Designing a minibinder for a Saccharibacillus SMI1/KNR4 family protein

A tyrosine on a target loop marks this site, with a leucine beside it and several acidic side chains nearby. The target is an SMI1/KNR4 family protein from Saccharibacillus, possibly just one domain of it, and the binder is a helical protein of 76 residues. Every structure and binding outcome here is a prediction from a modeled interface, and none is measured.

Target sequence: MRGNLNQLIDQVRTALLKSPERIIIGKIEDAAVLDEHATINVGDYREMLDLFDGARCGAIDLWSYADLPQHQFRVSDVEGGPNAWIEIGQVLYEPLLLNRENGSIYLLNTDRDDLCLLASNLQSFLKNDIFGSGYAKLVPDHEHDGWYLFLHEMGLV

Starting binder: MKKLSKDQYKEFMREKYQELNEILQILTNPEKREKFYEENGVDNPEEAEDAQEELFKAAQEIEKEMHEAMKEEAEQ

A model of the two together, with the target as the first chain:
Amino acid sequence: MRGNLNQLIDQVRTALLKSPERIIIGKIEDAAVLDEHATINVGDYREMLDLFDGARCGAIDLWSYADLPQHQFRVSDVEGGPNAWIEIGQVLYEPLLLNRENGSIYLLNTDRDDLCLLASNLQSFLKNDIFGSGYAKLVPDHEHDGWYLFLHEMGLV
Amino acid sequence: MKKLSKDQYKEFMREKYQELNEILQILTNPEKREKFYEENGVDNPEEAEDAQEELFKAAQEIEKEMHEAMKEEAEQ
Repeated sequence: MRGNLNQLIDQVRTALLKSPERIIIGKIEDAAVLDEHATINVGDYREMLDLFDGARCGAIDLWSYADLPQHQFRVSDVEGGPNAWIEIGQVLYEPLLLNRENGSIYLLNTDRDDLCLLASNLQSFLKNDIFGSGYAKLVPDHEHDGWYLFLHEMGLV
Repeated sequence: MKKLSKDQYKEFMREKYQELNEILQILTNPEKREKFYEENGVDNPEEAEDAQEELFKAAQEIEKEMHEAMKEEAEQ
């Protein structure tokens, strides 16, 4: 994983710990301690686990590696199923899917059962959509969203 | 255990996240916090500390309820 992303995540983690109410808007868990045979080797996923294993970023949840197996039930209804997709988290209630073939990130619209491409890879998704201005497009009212306002205070949006 | 339907889960998460953000606005915005104190009769520093603690606990409970709902969805 690139050093710039590592610095960004460390800055966010530090800022979240500055006051008690910040823990409520999000938490970025410690990096995974996994043996090399226990990891999913798809796109940037393994590299993300070297930086953190599980997170909550306002409306966005990223599942821990240990919790992934229990979160795959919504993938069974998507074309290609678990052989094509991994649910790595959600935006409030809509599944975030990692494409096993190419590492791209999609959002499953559960009302229309269709997929919306969010990023070509996980690194871009983290940088631009979780920790950047793309977050505003993922939430219903970014002007009153605690995570968006936190990002604004940090100068990231 | 009675699980939420897909539509109930969606509405629950949306409503709870909105409630969470409203509390966080009070906790982090001095102007909104003073308005909250006026509306609730918070008149002195001790009452202000109690009110903030109660708001923080309410926000934590909301986050916990959302997390529990996510786990119940996963246990299907």

The binder meets the target through its first and third helices. Each round edits the current lead, the best design so far, and is judged against it. Edited positions always belong to the binder.

1. For p.Tyr17His, in the first helix, the model expects binding to fall sharply. Tyr17 lies against target Gly58, Ala59, Leu92 and Asp145, and hydrogen-bonds to Tyr135, Asp145 and the Ala59 backbone. The shorter histidine may be unable to span those partners, but the variant cannot be placed reliably, so its contacts are unknown.

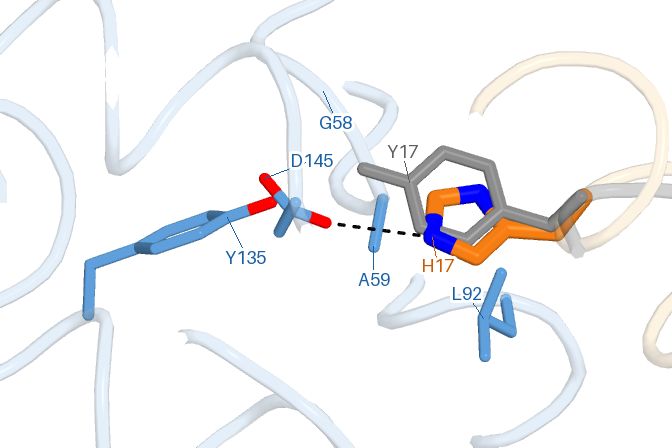
The p.Tyr17His edit near target Leu92, Tyr135 and Asp145, with the old side chain gray, the new one orange and target residues blue. In every panel, a dashed line is a polar contact in that particular model; the description keeps to bonds found in a majority of the models.

2. The p.Leu24Tyr variant, also in the first helix, probably binds better, by the model's account. Leucine touches only target Ile24 and Ile25, while tyrosine adds Glu21, Arg22 and Gly146. The broad ring plausibly covers more of this surface. Elsewhere, binder Lys10 gains a salt bridge to target Glu94, though some packing on Leu92 and Tyr93 goes. This becomes the current lead.

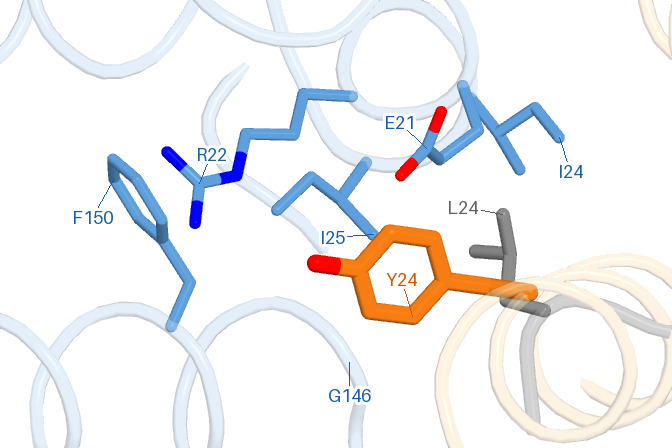
The p.Leu24Tyr edit with target Glu21, Arg22, Ile24, Ile25 and Gly146.

3. All told, the p.Met1Gln variant is predicted to bind more strongly. Neither residue at this end of the chain keeps contact with the target, and binder Tyr17 loses its packing against target Asp145. The contacts do not explain the gain, but the edit is carried forward.

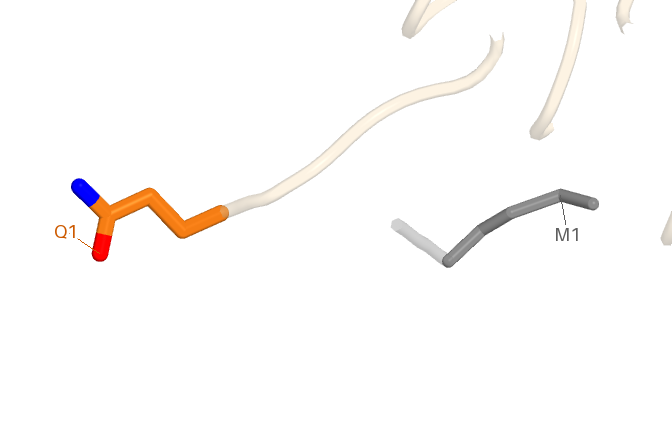
The p.Met1Gln edit, with the old binder overlaid on the new pose and no target residue close enough to draw.

4. For p.Asn21Gln, p.Tyr24Lys, p.Phe56Leu and p.Glu63Asp together, the model expects binding to fall steeply. In the current lead, Asn21 hydrogen-bonds to the target's Gly146 backbone. On the third helix, Phe56 rests on target Pro20, Glu21 and Ile23, and Glu63 pairs with Arg56. The variant has no dependable pose. Losing both aromatic rings around target Glu21 may matter, but no edit is isolated.

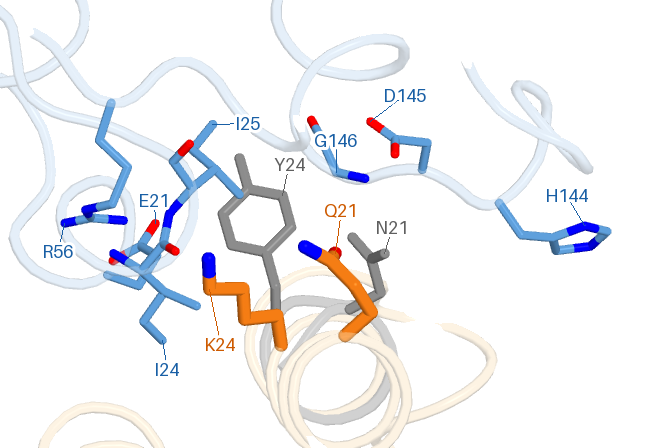
The p.Tyr24Lys and p.Asn21Gln edits, overlaid on the earlier pose, with target Glu21, Ile24, Asp145 and Gly146.

5. The variant with p.Lys10Arg, p.Tyr17Lys, p.Leu20Tyr and p.Ile23Val, all in the first helix, probably binds far worse in the model. It docks differently. Lys17 leaves the tyrosine's site for target Tyr93 and Glu94, and Tyr20 meets Tyr93 where leucine met Ile24. Arg10 lacks the lysine's salt bridges to target Glu94 and Asp111, and Val23 loses a faint contact with Ile24. The new contacts apparently cannot replace the old arrangement.

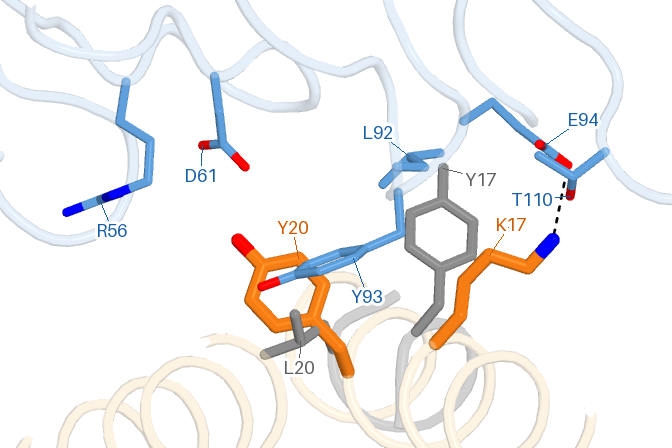
The p.Tyr17Lys and p.Leu20Tyr edits, with the old binder overlaid on the new pose, near target Leu92, Tyr93 and Glu94.

6. All told, p.Tyr17His on the current lead is predicted to weaken binding. This time histidine sits against target Gly58, Ala59 and Leu92 and keeps the hydrogen bond to Asp145. It loses the bonds to Tyr135 and the Ala59 backbone, while binder Arg14 loses its links to target Leu92 and Glu94. Those losses may together account for the drop.

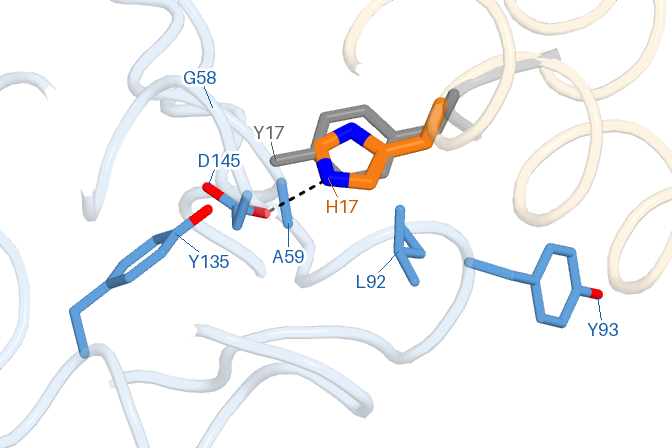
The p.Tyr17His edit with target Ala59, Leu92, Tyr93, Tyr135 and Asp145.

7. For p.Tyr9Ala, p.Thr28Ser, p.Met66Arg and p.Glu73Gln, the model expects binding to rise. In the first helix, Ala9 nestles against target Tyr93, which the bulkier tyrosine only grazed, and Ser28 keeps threonine's contact with Glu21. In the third, Arg66 trades packing on target Tyr93 for a salt bridge to Asp61. Gln73 stays on target Phe73 and adds packing and a hydrogen bond to Tyr93. Shedding a negative charge may also suit this acidic surface. The edits share the credit, and all enter the current lead.

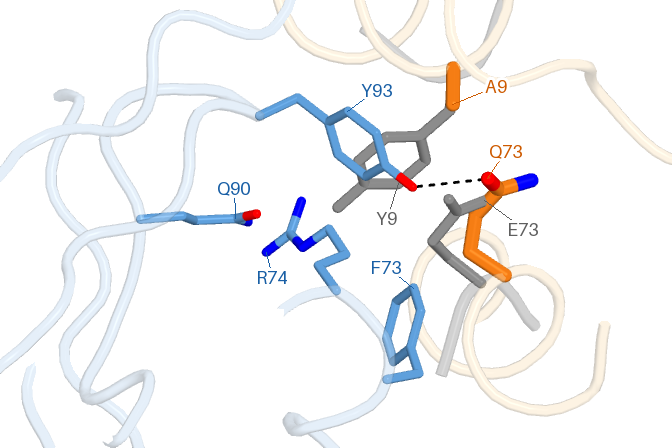
The p.Glu73Gln and p.Tyr9Ala edits with target Phe73, Arg74, Gln90 and Tyr93.

8. The p.Tyr17His variant of this new lead probably binds about equally, according to the model. Histidine again keeps the bond to target Asp145 and loses those to Tyr135 and Ala59, while binder Met13 gains contact with target Leu92. The cost of this edit seems to depend on the rest of the interface, which may now compensate. Tyr17 stays.

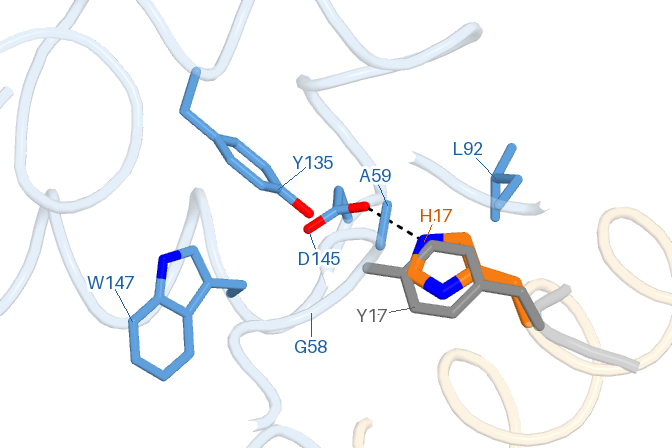
The p.Tyr17His edit with target Gly58, Ala59, Leu92, Tyr135 and Asp145.

9. All told, the variant with p.Leu20Tyr, p.Leu27Tyr, p.Met70Leu and p.Gln73Leu is predicted to bind much more weakly. On the first helix, Tyr20 adds contact with target Arg56 and Tyr27 with Ile24, but binder Phe56 comes off target Pro20 and Glu21. On the third, Leu70 loses target Gln90, and Leu73 loses Phe73 and the hydrogen bond to Tyr93. Crowding by the new rings and lost third-helix contacts could both contribute.

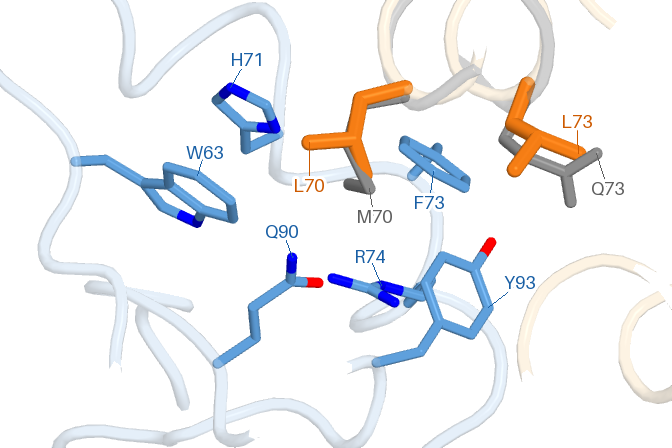
The p.Met70Leu and p.Gln73Leu edits with target Trp63, Phe73, Gln90 and Tyr93.

10. For p.Gln73Arg, the model expects binding to hold. Arginine no longer packs against target Tyr93, but still hydrogen-bonds to it and leans on Phe73. Either long polar side chain seems to serve, and the current lead keeps glutamine.

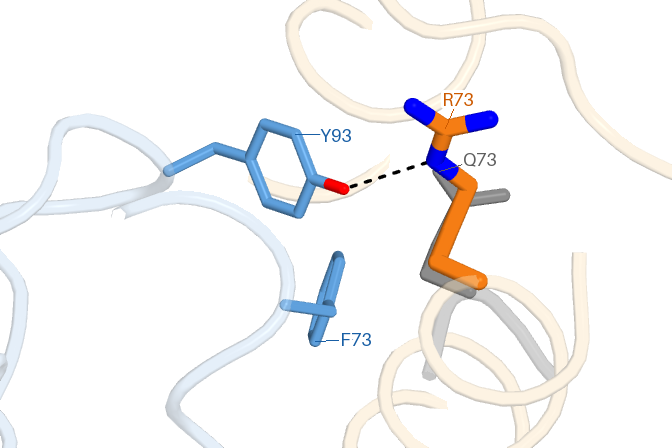
The p.Gln73Arg edit with target Phe73 and Tyr93.

11. The variant with p.Tyr17Pro, p.Tyr24Pro, p.Phe56Tyr and p.Glu63Thr probably binds far worse, the model suggests. No trustworthy pose emerges. Proline lacks a backbone NH and tends to break helices, so the first helix may distort as it loses its rings. Threonine also cannot form the salt bridge to target Arg56. The effect of the added hydroxyl on binder residue 56 cannot be separated out.

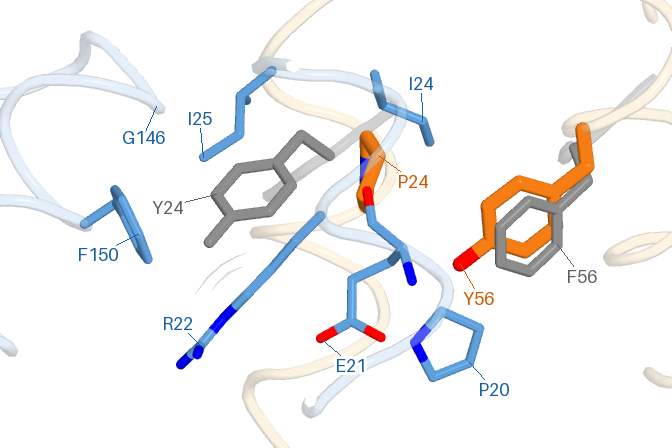
The p.Tyr24Pro and p.Phe56Tyr edits, overlaid on the earlier pose, with target Pro20, Glu21, Ile24 and Ile25.

12. All told, the variant with p.Lys10His, p.Tyr17Leu, p.Tyr24Phe and p.Glu63Asp is predicted to bind no differently. Leu17 covers target Gly58, Ala59 and Leu92 without hydrogen bonds, and Phe24 keeps most of the tyrosine's contacts. His10 loses the lysine's salt bridges but adds packing on target Leu92, while the shorter Asp63 hardly reaches Arg56. Preserved packing may therefore matter more than these polar links. The current lead stands.

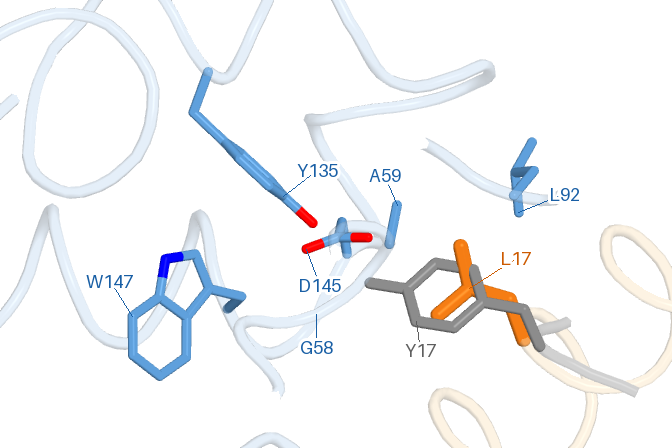
The p.Tyr17Leu edit with target Gly58, Ala59, Leu92, Tyr135 and Asp145.

13. For p.Met13Phe, in the first helix, the model expects little change in binding. Both hydrophobic side chains rest on target Tyr93, and the ring finds no further partner. Binder Lys10 also loses its hold on target Glu94. Methionine stays.

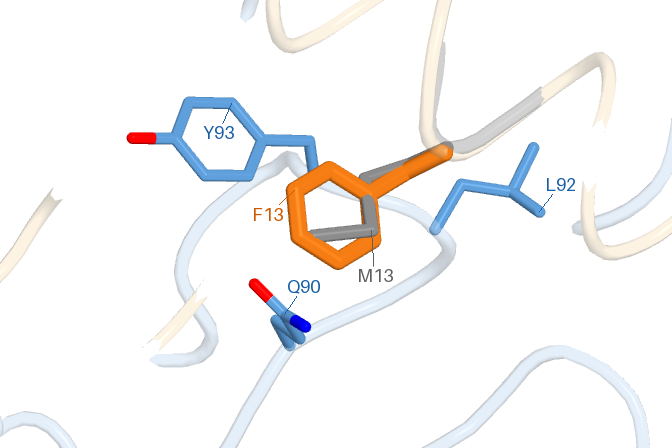
The p.Met13Phe edit with target Gln90, Leu92 and Tyr93.

14. The p.Ala74Arg variant, near the end of the third helix, probably binds about equally in the model. Arginine keeps alanine's contact with target Phe73 and adds packing and a hydrogen bond to Gln70. A bond at the rim may gain little because water competes for it. The edit is not kept.

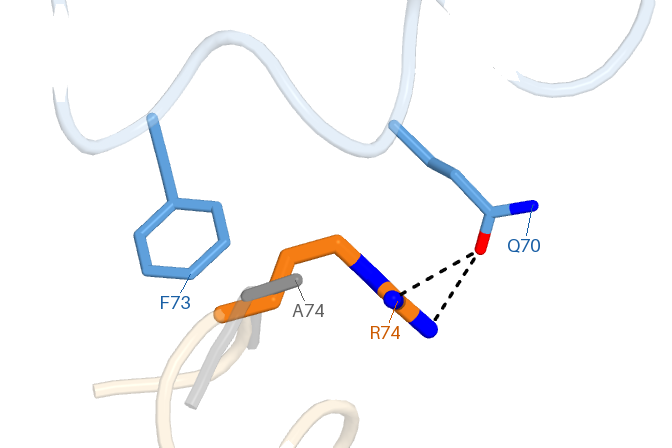
The p.Ala74Arg edit with target Gln70 and Phe73.

15. All told, p.Arg66Lys is predicted to leave binding much as it is. Lysine keeps the charge but loses the salt bridge to target Asp61 and finds no lasting partner. That bridge alone is thus unlikely to explain the gain in round 7. Arginine remains.

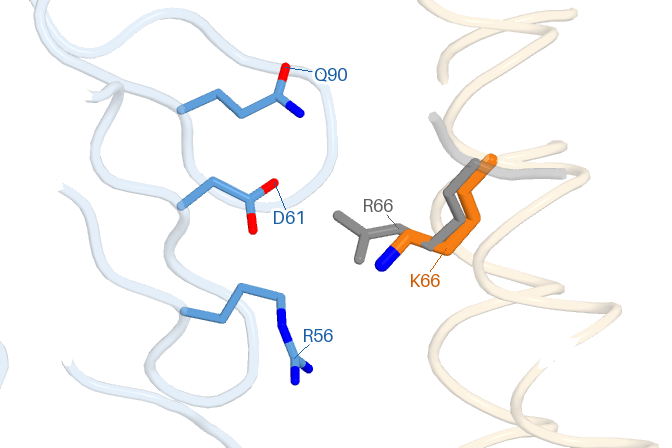
The p.Arg66Lys edit with target Arg56, Asp61 and Gln90.

16. For p.Ala9Leu, p.Leu20Ile, p.Ala59Lys and p.Arg66Tyr, the model expects binding to fall a long way. The pose shifts: Leu9 loses target Tyr93, Tyr66 meets Tyr93 instead of Asp61, and Ile20 stays on Ile24. On the third helix, Lys59 gives up alanine's snug contact with target Ile24 and brings a positive charge near Arg56. Repulsion is a plausible cause, though it is not tested alone.

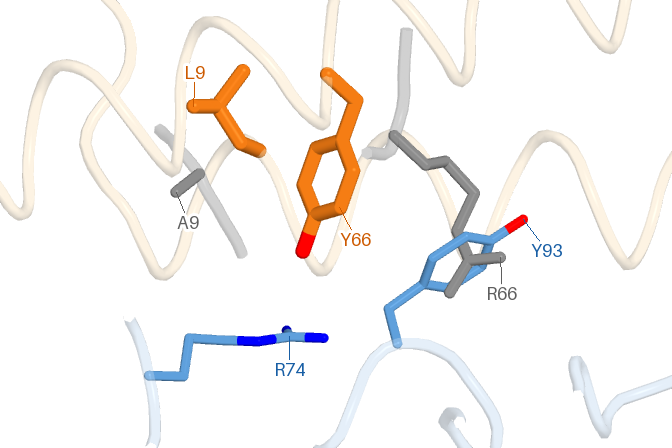
The p.Arg66Tyr and p.Ala9Leu edits, with the old binder overlaid on the new pose, near target Arg74 and Tyr93.

17. The p.Glu11Gln variant probably binds about equally, as modeled. This first-helix position makes no persistent contact with either side chain, so its charge seems to matter little. The current lead is unchanged.

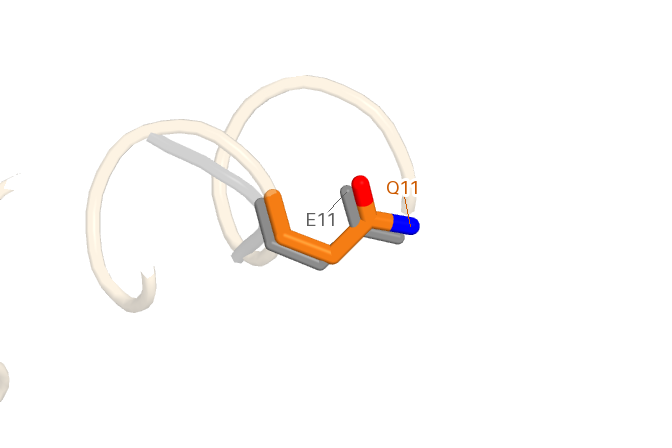
The p.Glu11Gln edit, with no target residue close enough to draw.

18. All told, the variant with p.Arg14Ile, p.Tyr17His, p.Glu53Ala and p.Ala74Arg is predicted to bind about as strongly. Ile14, on the first helix, settles against target Leu92, which arginine only brushed. His17 retains only the Asp145 hydrogen bond, and binder Arg74 adds contact with target Gln70. Position 53, on the third helix, stays clear of the target. Gains and losses may balance, and none of these edits is kept.

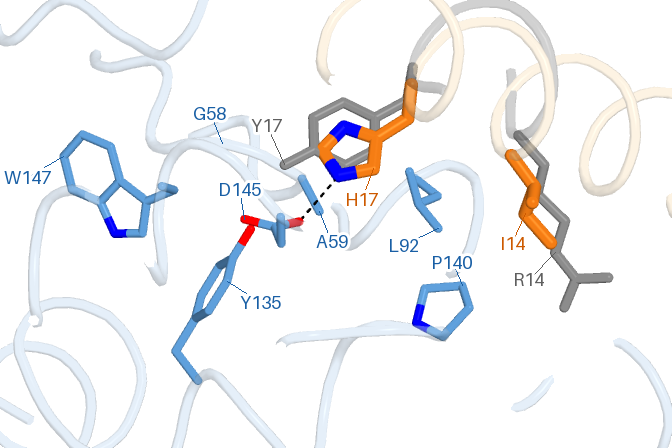
The p.Tyr17His and p.Arg14Ile edits with target Ala59, Leu92, Tyr135, Pro140 and Asp145.

The best design overall comes from round 7 and carries p.Met1Gln, p.Tyr9Ala, p.Leu24Tyr, p.Thr28Ser, p.Met66Arg and p.Glu73Gln. It is predicted to bind far better than the starting binder, and its interface is modeled with confidence.

Final binder: QKKLSKDQAKEFMREKYQELNEIYQILSNPEKREKFYEENGVDNPEEAEDAQEELFKAAQEIEKERHEAMKEQAEQ

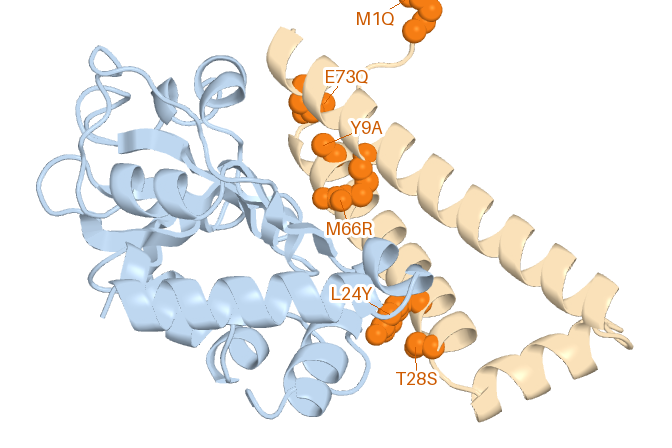
The final complex, with the target pale blue, the binder pale orange and side chains that differ from the start as orange spheres.

For this target, the predictions favor an aromatic ring at binder position 24, spread over target Glu21, Arg22, Ile25 and Gly146. Binder Leu20, Phe56 and a small Ala59 surround target Ile24 alongside it. Position 17 needs to cover target Gly58, Ala59 and Leu92. Tyrosine is the safest choice there, although histidine, and leucine among other edits, are tolerated once the round 7 edits are present.

Around target Tyr93 and Phe73, the favored combination is a small residue at binder position 9, a hydrophobic one at 13, methionine at 70 and glutamine or arginine at 73. Individual salt bridges from binder positions 10, 63 and 66 appear dispensable. The predictions argue against prolines in the first helix, lysine at 17, 24 or 59, and extra bulk at 20 and 27, though each of these warnings rests on edits made in combination.